# Nanobody designs against a bacterial YolD-like protein

Target, a bacterial YolD-like protein: MSDRARQFMPFSPLKGYYDLIEKCERIKEPKIELTEDMLEIISQKLNKIEKGIMIKVKYYDVDSYVEIEGMISNIDKIYNNLTVIKTVIKFEDIYDISFV

Starting nanobody, numbered sequentially along the chain: QVQLVESGGGLVQAGGSLRLSCAASGSISVILRMGWYRQAPGKQRELVATIGRLGTENYADSVKGRFTISRDNAKNTVYLQMNSLKPEDTAVYYCRHAALLDFPLRYYWGQGTQVTVSS

Folding the sequences together gives this model.
Amino acid sequence: MSDRARQFMPFSPLKGYYDLIEKCERIKEPKIELTEDMLEIISQKLNKIEKGIMIKVKYYDVDSYVEIEGMISNIDKIYNNLTVIKTVIKFEDIYDISFV
Amino acid sequence: QVQLVESGGGLVQAGGSLRLSCAASGSISVILRMGWYRQAPGKQRELVATIGRLGTENYADSVKGRFTISRDNAKNTVYLQMNSLKPEDTAVYYCRHAALLDFPLRYYWGQGTQVTVSS
Repeated sequence: MSDRARQFMPFSPLKGYYDLIEKCERIKEPKIELTEDMLEIISQKLNKIEKGIMIKVKYYDVDSYVEIEGMISNIDKIYNNLTVIKTVIKFEDIYDISFV
Repeated sequence: QVQLVESGGGLVQAGGSLRLSCAASGSISVILRMGWYRQAPGKQRELVATIGRLGTENYADSVKGRFTISRDNAKNTVYLQMNSLKPEDTAVYYCRHAALLDFPLRYYWGQGTQVTVSS
């Protein structure tokens, strides 16, 4: 059910309304230029992951960093992307990978 | 595979200028960082300048203010504008790309181009 379909629920309206607005308005962040040491760490982690493993990945999405957790559904080493559930993440946008 | 070809080297008088270029070919890989290194006879290879995918520039102290690095992502080419050249800048200049291809992070080097600065 979409957030707009929920806007008329009878609850503490001011608090709930502002919470929904905050979820829709991501704080913009500049993309960080990774050092070579950071790139080596990410590369080593990417070399250890495989389809079916649970991971948490922090990556740059359009205008900010977001973190998602889920199962790897695909790793494309030719086109340099990682799919976590249904989210396709370019390797170049990855900031950190953690094993769950 | 990525192949790097440098050009623009040569002989120049002190105070002169040269512009080096290095083109990468045959790559689907993501080139995360491009750079220039140099090696004078009998010395270890040293960093001259690097430029990241987002345009962040870094320079060795010995070349700051005289050299400018830039990159053209559409052509996968890195440039080094060298001004106010000194005899100490005499070296073979190598370009290097750091790229993601078939894991882990891979480094690709050019063949080198000679820069000779006469006094």

Every structure and effect on binding described here was computed, and none was measured.

## 1. Threonine 56 to lysine

The binder's Thr56, in CDR2, lay against target Glu33 and made backbone and side-chain hydrogen bonds to it. With lysine there, predicted binding deteriorated versus the starting design, which remained the working design. No reliable binding position emerged. Despite its complementary charge, the long, flexible lysine may have fitted poorly so close to Glu33.

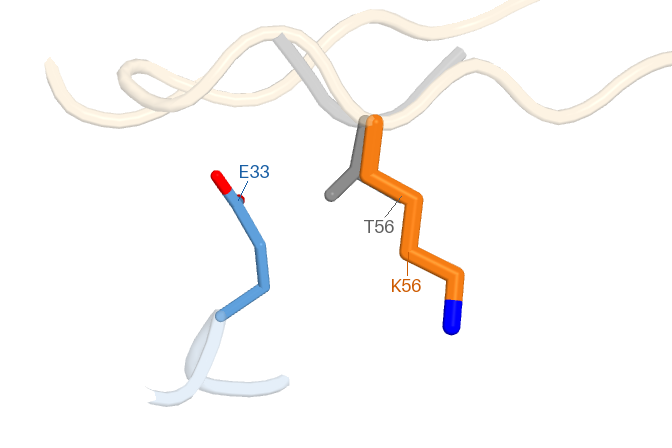
Threonine 56 to lysine beside target Glu33, with the old side chain gray, the new one orange and target residues blue. These views use one predicted model apiece and draw its polar contacts as dashes; the text goes by what most predictions agree on, which may be fewer bonds.

## 2. Leucine 54 to glycine, glycine 55 to aspartate, threonine 56 to glutamine

In CDR2, Leu54 rested on target Lys31 and Glu33, Gly55 grazed Glu33, and both Leu54 and Thr56 hydrogen-bonded to that glutamate. When these replacements went in, predicted affinity fell, and they were dropped. The complex could not be modelled with confidence. Losing the leucine's packing and placing an acid near Glu33 were both plausible causes.

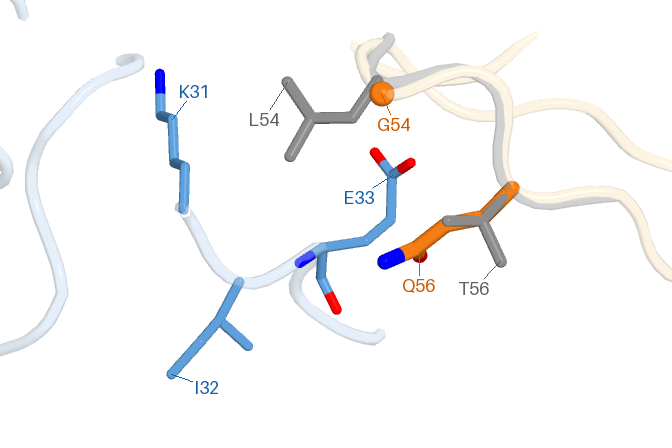
Leucine 54 to glycine and threonine 56 to glutamine, overlaid on the earlier pose by target Lys31, Ile32 and Glu33.

## 3. Valine 30 to lysine, glycine 52 to serine

Val30 in CDR1 leaned on target Glu92, while Gly52 in CDR2 only brushed target Glu33. The pair was tried, and modelled binding dropped, so neither was kept. The binder's placement became uncertain, leaving no contacts to show which replacement was responsible.

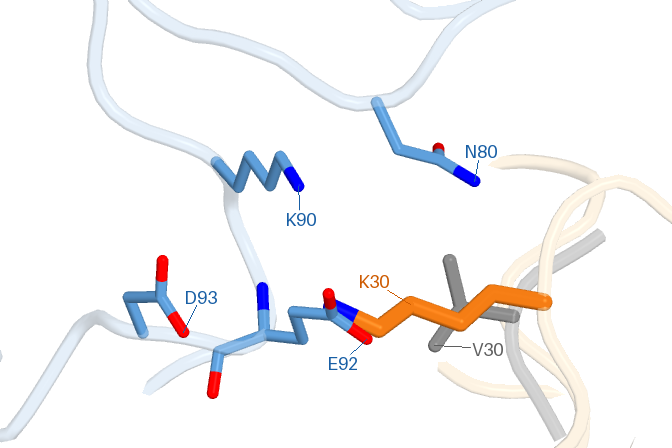
Valine 30 to lysine, overlaid on the earlier pose near target Asn80, Lys90, Glu92 and Asp93.

## 4. Leucine 54 to phenylalanine, leucine 105 to tyrosine

Leu54 contacted target Lys31 and Glu33. Leu105, in CDR3, lay against target Glu40 and made a backbone hydrogen bond to Ser43. Put simply, the two aromatics were predicted to make the binder stick less tightly, and both were discarded. No dependable pose was found, perhaps because one or both rings were too bulky.

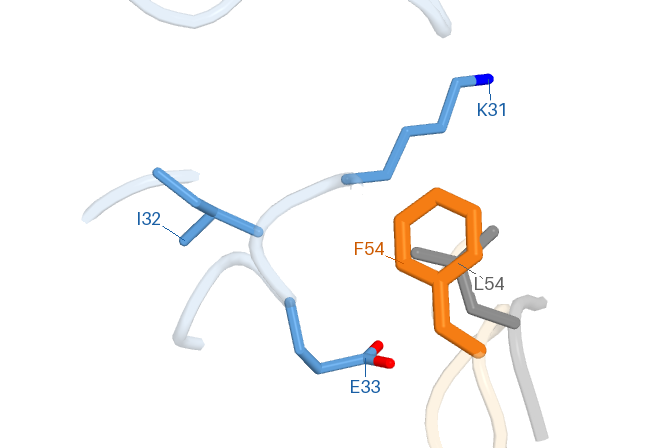
Leucine 54 to phenylalanine near target Lys31, Ile32 and Glu33.

## 5. Phenylalanine 103 to methionine

Phe103 in CDR3 nestled among target Leu46, Asn47, Lys77 and Phe91. With methionine, predicted binding held steady versus the working design, which kept its phenylalanine. Met103 touched only Ser43 and Lys77 of the target, suggesting that the ring was not essential here.

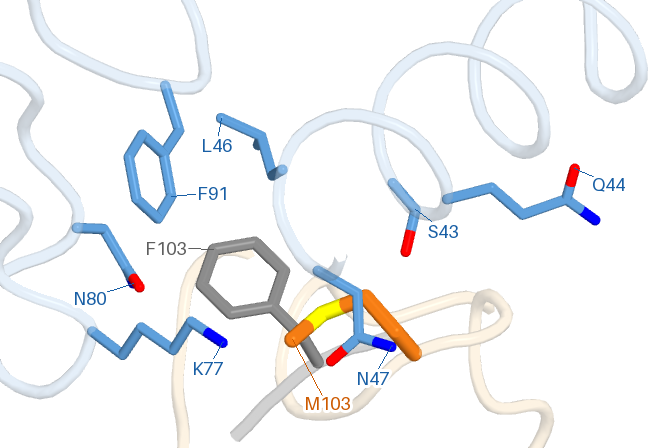
Phenylalanine 103 to methionine among target Ser43, Leu46, Asn47, Lys77 and Phe91.

## 6. Serine 29 to phenylalanine, arginine 33 to asparagine

In CDR1, Ser29 skimmed target Asn80, while Arg33 hydrogen-bonded to the backbone of target Leu34 and lay against Glu36. When both were replaced, predicted affinity held, and the working design stayed as it was. Phe29 only grazed target Ile78 and Asn80, and Asn33 hydrogen-bonded to Glu36. One polar contact may simply have substituted for another.

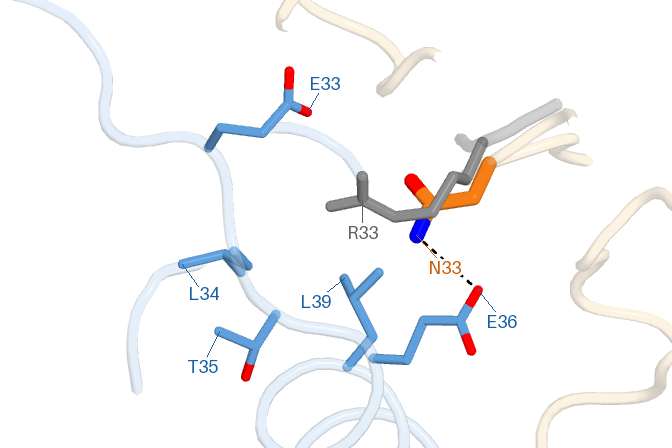
Arginine 33 to asparagine near target Leu34, Glu36 and Leu39.

## 7. Leucine 54 to arginine, arginine 96 to tyrosine, leucine 105 to tyrosine

Leu54 sat on target Lys31 and Glu33, Arg96 in CDR3 formed a salt bridge with target Glu36, and Leu105 met target Glu40 and Ser43. With all three tried together, computed binding dropped, and the set was rejected. The complex had no trustworthy arrangement. Tyrosine could not preserve the salt bridge, although either other replacement may also have hurt.

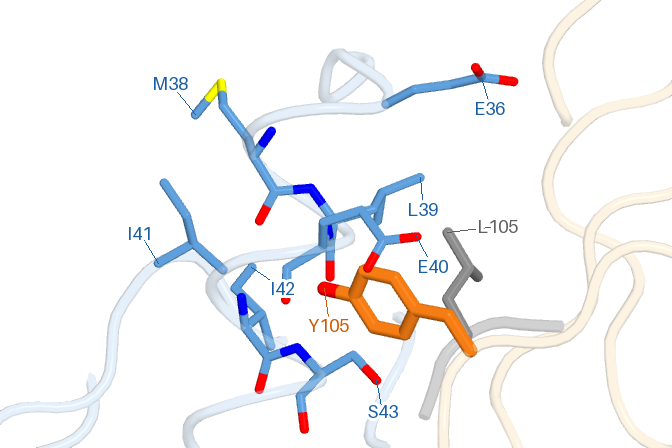
Leucine 105 to tyrosine, overlaid on the earlier pose near target Leu39, Glu40 and Ser43.

## 8. Leucine 32 to phenylalanine, arginine 33 to isoleucine

The binder's Leu32 touched target Leu39, and its Arg33 met the target's Leu34 backbone and Glu36. This pair was predicted to make the binder stick far more tightly, and it became the working design. Phe32 reached both Leu39 and Glu92 on the target, while Ile33 rested on Glu36 and Leu39. Better burial of the hydrophobic Leu39 probably outweighed the lost hydrogen bond, though neither replacement was tested alone.

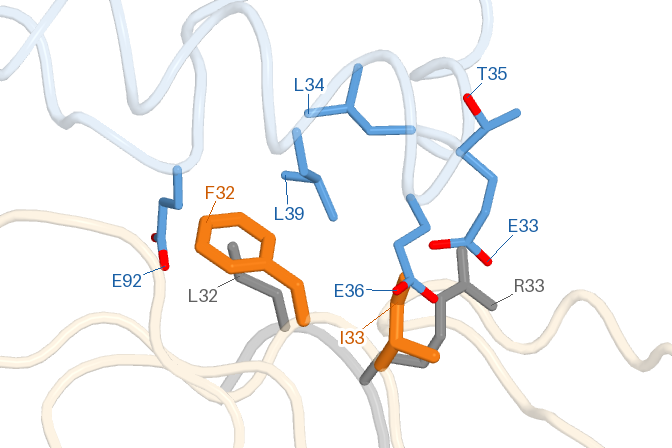
Leucine 32 to phenylalanine and arginine 33 to isoleucine around target Glu36, Leu39 and Glu92.

## 9. Phenylalanine 32 to methionine, isoleucine 33 to alanine, leucine 105 to tyrosine

All three binder residues touched target Leu39. Phe32 also met Glu92, Ile33 met Glu36, and Leu105 made a backbone hydrogen bond to Ser43. Predicted binding deteriorated versus the working design, which was retained.

Met32 kept both contacts, but Ala33 scarcely reached Glu36 and Tyr105 lay on Glu40. The binder shifted, its Leu101 meeting target Phe91 as its Phe103 left Leu46, Lys77 and Phe91. Thinner coverage of Leu39 may have unsettled the pose.

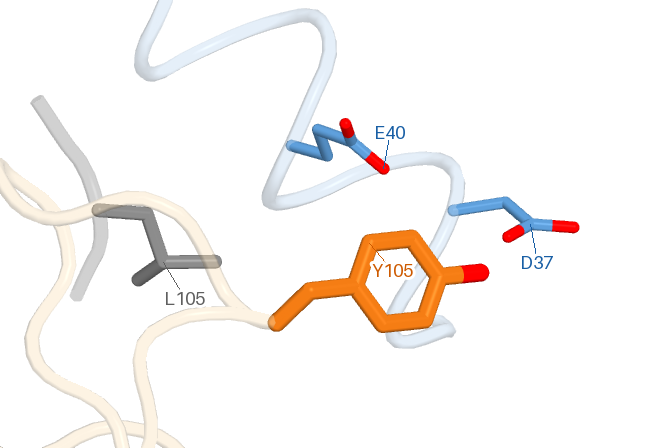
Leucine 105 to tyrosine near target Asp37 and Glu40, with the old binder overlaid on the new pose.

## 10. Proline 104 to threonine

Pro104 in CDR3 rested against target Asn47. When threonine took its place, predicted affinity rose sharply, giving a new working design.

Thr104 itself only brushed target Ser43 and Asn47. However, the binder's Phe103 gained backbone hydrogen bonds to both, and its Phe32 reached target Phe91, while Leu105 lost its bond to Ser43. Removing proline's rigid ring probably let the loop settle against the target helix.

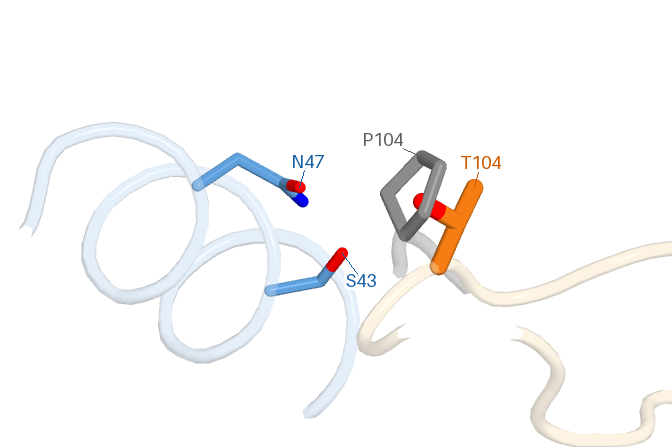
Proline 104 to threonine beside target Ser43 and Asn47.

## 11. Serine 29 to alanine, leucine 54 to threonine, tyrosine 107 to arginine

Ser29 now hydrogen-bonded to target Asn80, Leu54 contacted target Lys31 and Glu33, and Tyr107 in CDR3 hydrogen-bonded to target Glu36 and Glu40. The three were tried, modelled binding dropped, and none was carried forward.

Ala29 lost its hydrogen bond, but Thr54 added one to Glu33, Arg107 formed salt bridges with Glu36 and Glu40, and Leu105 regained its bond to target Ser43. These mostly favorable contacts did not explain the decline.

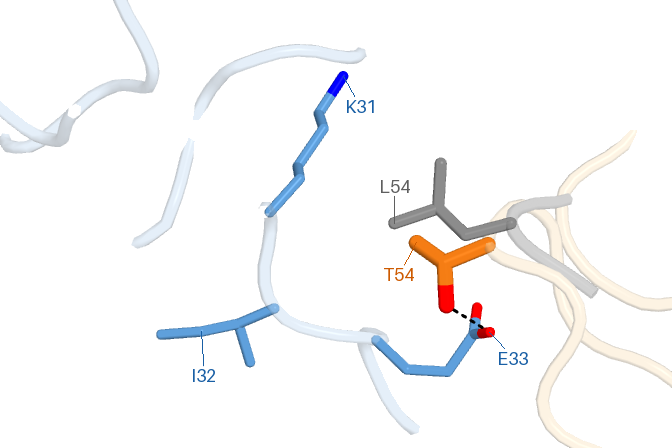
Leucine 54 to threonine by target Lys31, Ile32 and Glu33.

## 12. Leucine 105 to glutamate

Leu105 lay across target Leu39 and Glu40. Put simply, glutamate was predicted to make the binder stick far less tightly, so leucine stayed.

Glu105 found no stable partner, and the pose shifted, separating binder Phe32, Leu100 and Phe103 from target Phe91, Asn80 and Ser43, respectively. The acid was probably repelled by the target's Glu36 and Glu40, and was a poor cover for Leu39.

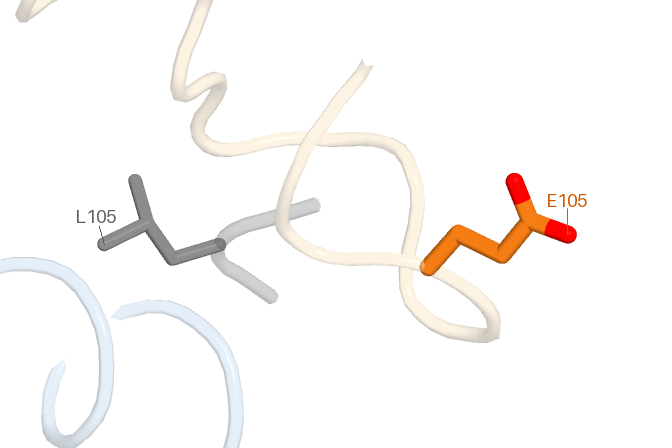
Leucine 105 to glutamate, with the old binder overlaid on the new pose and no target residue near enough to draw.

## 13. Valine 30 to isoleucine, aspartate 102 to glutamate, tyrosine 107 to arginine

Val30 now only grazed target Glu92, Asp102 in CDR3 lightly touched target Asn47, Lys77 and Asn80, and Tyr107 hydrogen-bonded to target Glu36 and Glu40. Predicted binding improved over the working design, and all three replacements were adopted.

Ile30 pressed against Glu92, Glu102 lay along Lys77 with a backbone hydrogen bond to Asn80, and Arg107 bridged both Glu36 and Glu40, while Leu105 left Glu40. Longer reach and matched charges plausibly helped, but Arg107 had also appeared in design 11, so it could not be credited alone.

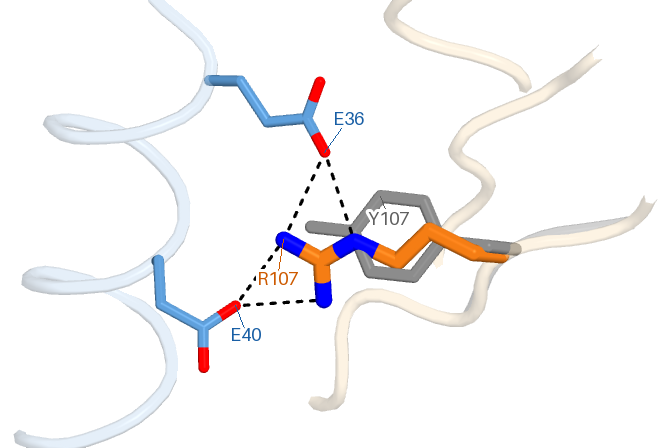
Tyrosine 107 to arginine facing target Glu36 and Glu40.

## 14. Phenylalanine 103 to lysine

Phe103 now contacted target Leu46, Ile75, Lys77, Asn80, Asn81 and Phe91, with backbone hydrogen bonds to Ser43, Asn47 and Asn80. When lysine went in, predicted affinity held, and the working design was unchanged.

Lys103 kept the bonds to Ser43 and Asn47, added one to the Leu46 backbone, and still touched Leu46, Lys77 and Phe91. Elsewhere, binder Arg53 and Glu102 gained salt bridges to target Glu92 and Lys77, while Phe32 and Leu100 lost some packing. Lysine's long carbon chain apparently stood in for the ring.

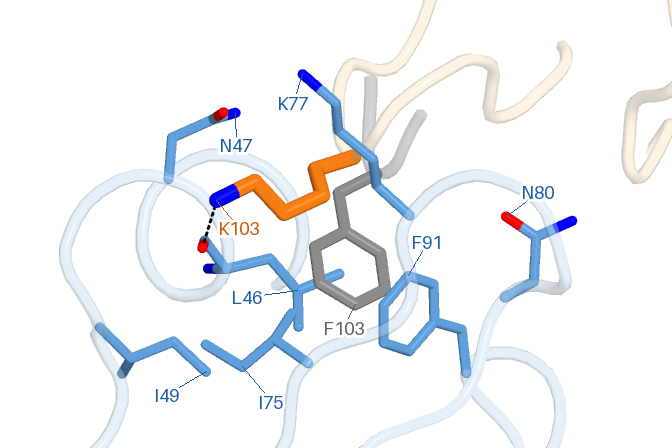
Phenylalanine 103 to lysine among target Leu46, Asn47, Ile75, Lys77, Asn80 and Phe91.

## 15. Phenylalanine 32 to tryptophan, arginine 53 to histidine, glutamate 102 to arginine

Phe32 sat against target Leu39, Phe91 and Glu92. Arg53 in CDR2 made a backbone hydrogen bond to target Glu33 but lay near the like-charged Lys31, and Glu102 met target Lys77 and Asn80. With these tried, computed binding dropped steeply, and all were discarded.

His53 kept its bond, but Trp32 merely brushed Glu33, and Arg102 only skimmed target Lys77, Ile78 and Asn80. Binder Ile30, Leu100 and Phe103 also lost contacts. Tryptophan may have been too large, and Arg102 may have been repelled by Lys77.

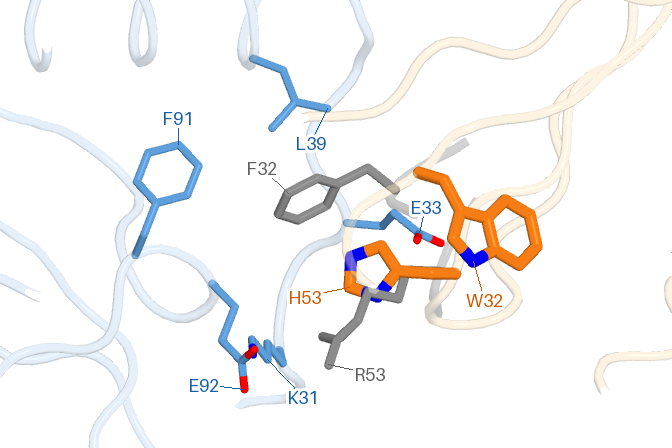
Phenylalanine 32 to tryptophan and arginine 53 to histidine near target Lys31, Glu33, Leu39, Phe91 and Glu92.

## 16. Leucine 54 to lysine

Leu54 rested on target Lys31 and Glu33, with a backbone hydrogen bond to the latter. Lysine was predicted to make the binder stick just as before, and it was not adopted. Lys54 reproduced every contact, probably because its carbon chain supplied similar packing.

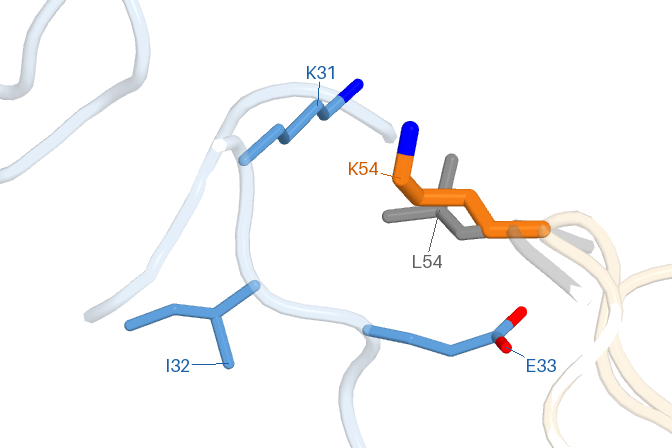
Leucine 54 to lysine by target Lys31, Ile32 and Glu33.

## 17. Threonine 56 to histidine

Thr56 still lay against target Glu33, with backbone and side-chain hydrogen bonds to it. Predicted binding held steady versus the working design, so threonine remained. His56 kept the packing and backbone bond, suggesting that the side-chain bond was dispensable by this stage.

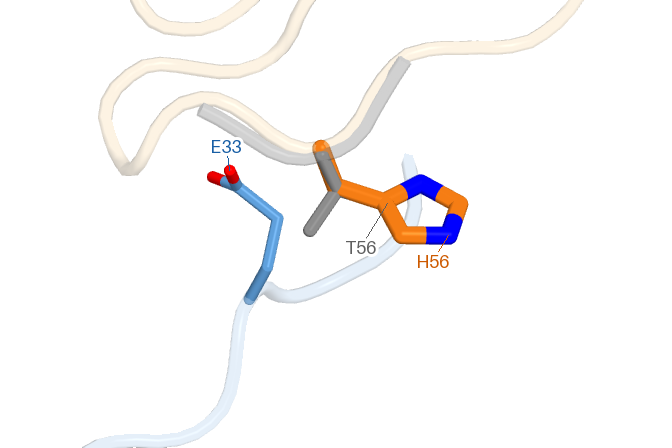
Threonine 56 to histidine beside target Glu33.

## The final design and what the target favors

Design 13 was the best overall, with a confidently modelled interface and far stronger predicted binding than the start. It carried Ile30, Phe32, Ile33, Glu102, Thr104 and Arg107.

Final sequence: QVQLVESGGGLVQAGGSLRLSCAASGSISIIFIMGWYRQAPGKQRELVATIGRLGTENYADSVKGRFTISRDNAKNTVYLQMNSLKPEDTAVYYCRHAALLEFTLRRYWGQGTQVTVSS

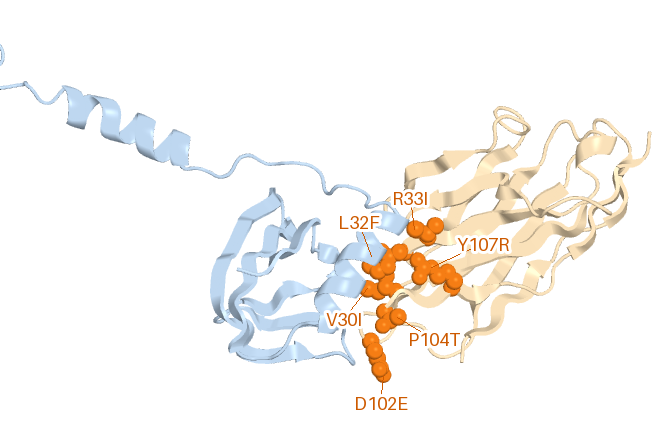
The final complex, with the target pale blue, the binder pale orange and side chains that differ from the start as orange spheres.

The predictions favored hydrophobic binder residues over target Leu39, Phe91 and the adjoining helix: phenylalanine at 32, isoleucine at 33, and leucine at 100 and 105. Position 103 sat among target Leu46, Lys77 and Phe91 and tolerated methionine or lysine, while threonine in place of proline at 104 appeared to free its backbone to bond with Ser43 and Asn47.

Around this core, the favored design placed arginines 96 and 107 against the acidic target helix at Glu36 and Glu40, Glu102 beside target Lys77, and Ile30 against target Glu92. Binder positions 53 to 56 held target Glu33 largely through backbone hydrogen bonds, with room for some side-chain variation.

The clearest things to avoid were glutamate at 105 and, at least in the starting design, lysine at 56. Tyrosine at 105, tryptophan at 32, arginine at 102 and loss of Arg96 were also suspect, although each was seen only alongside other replacements.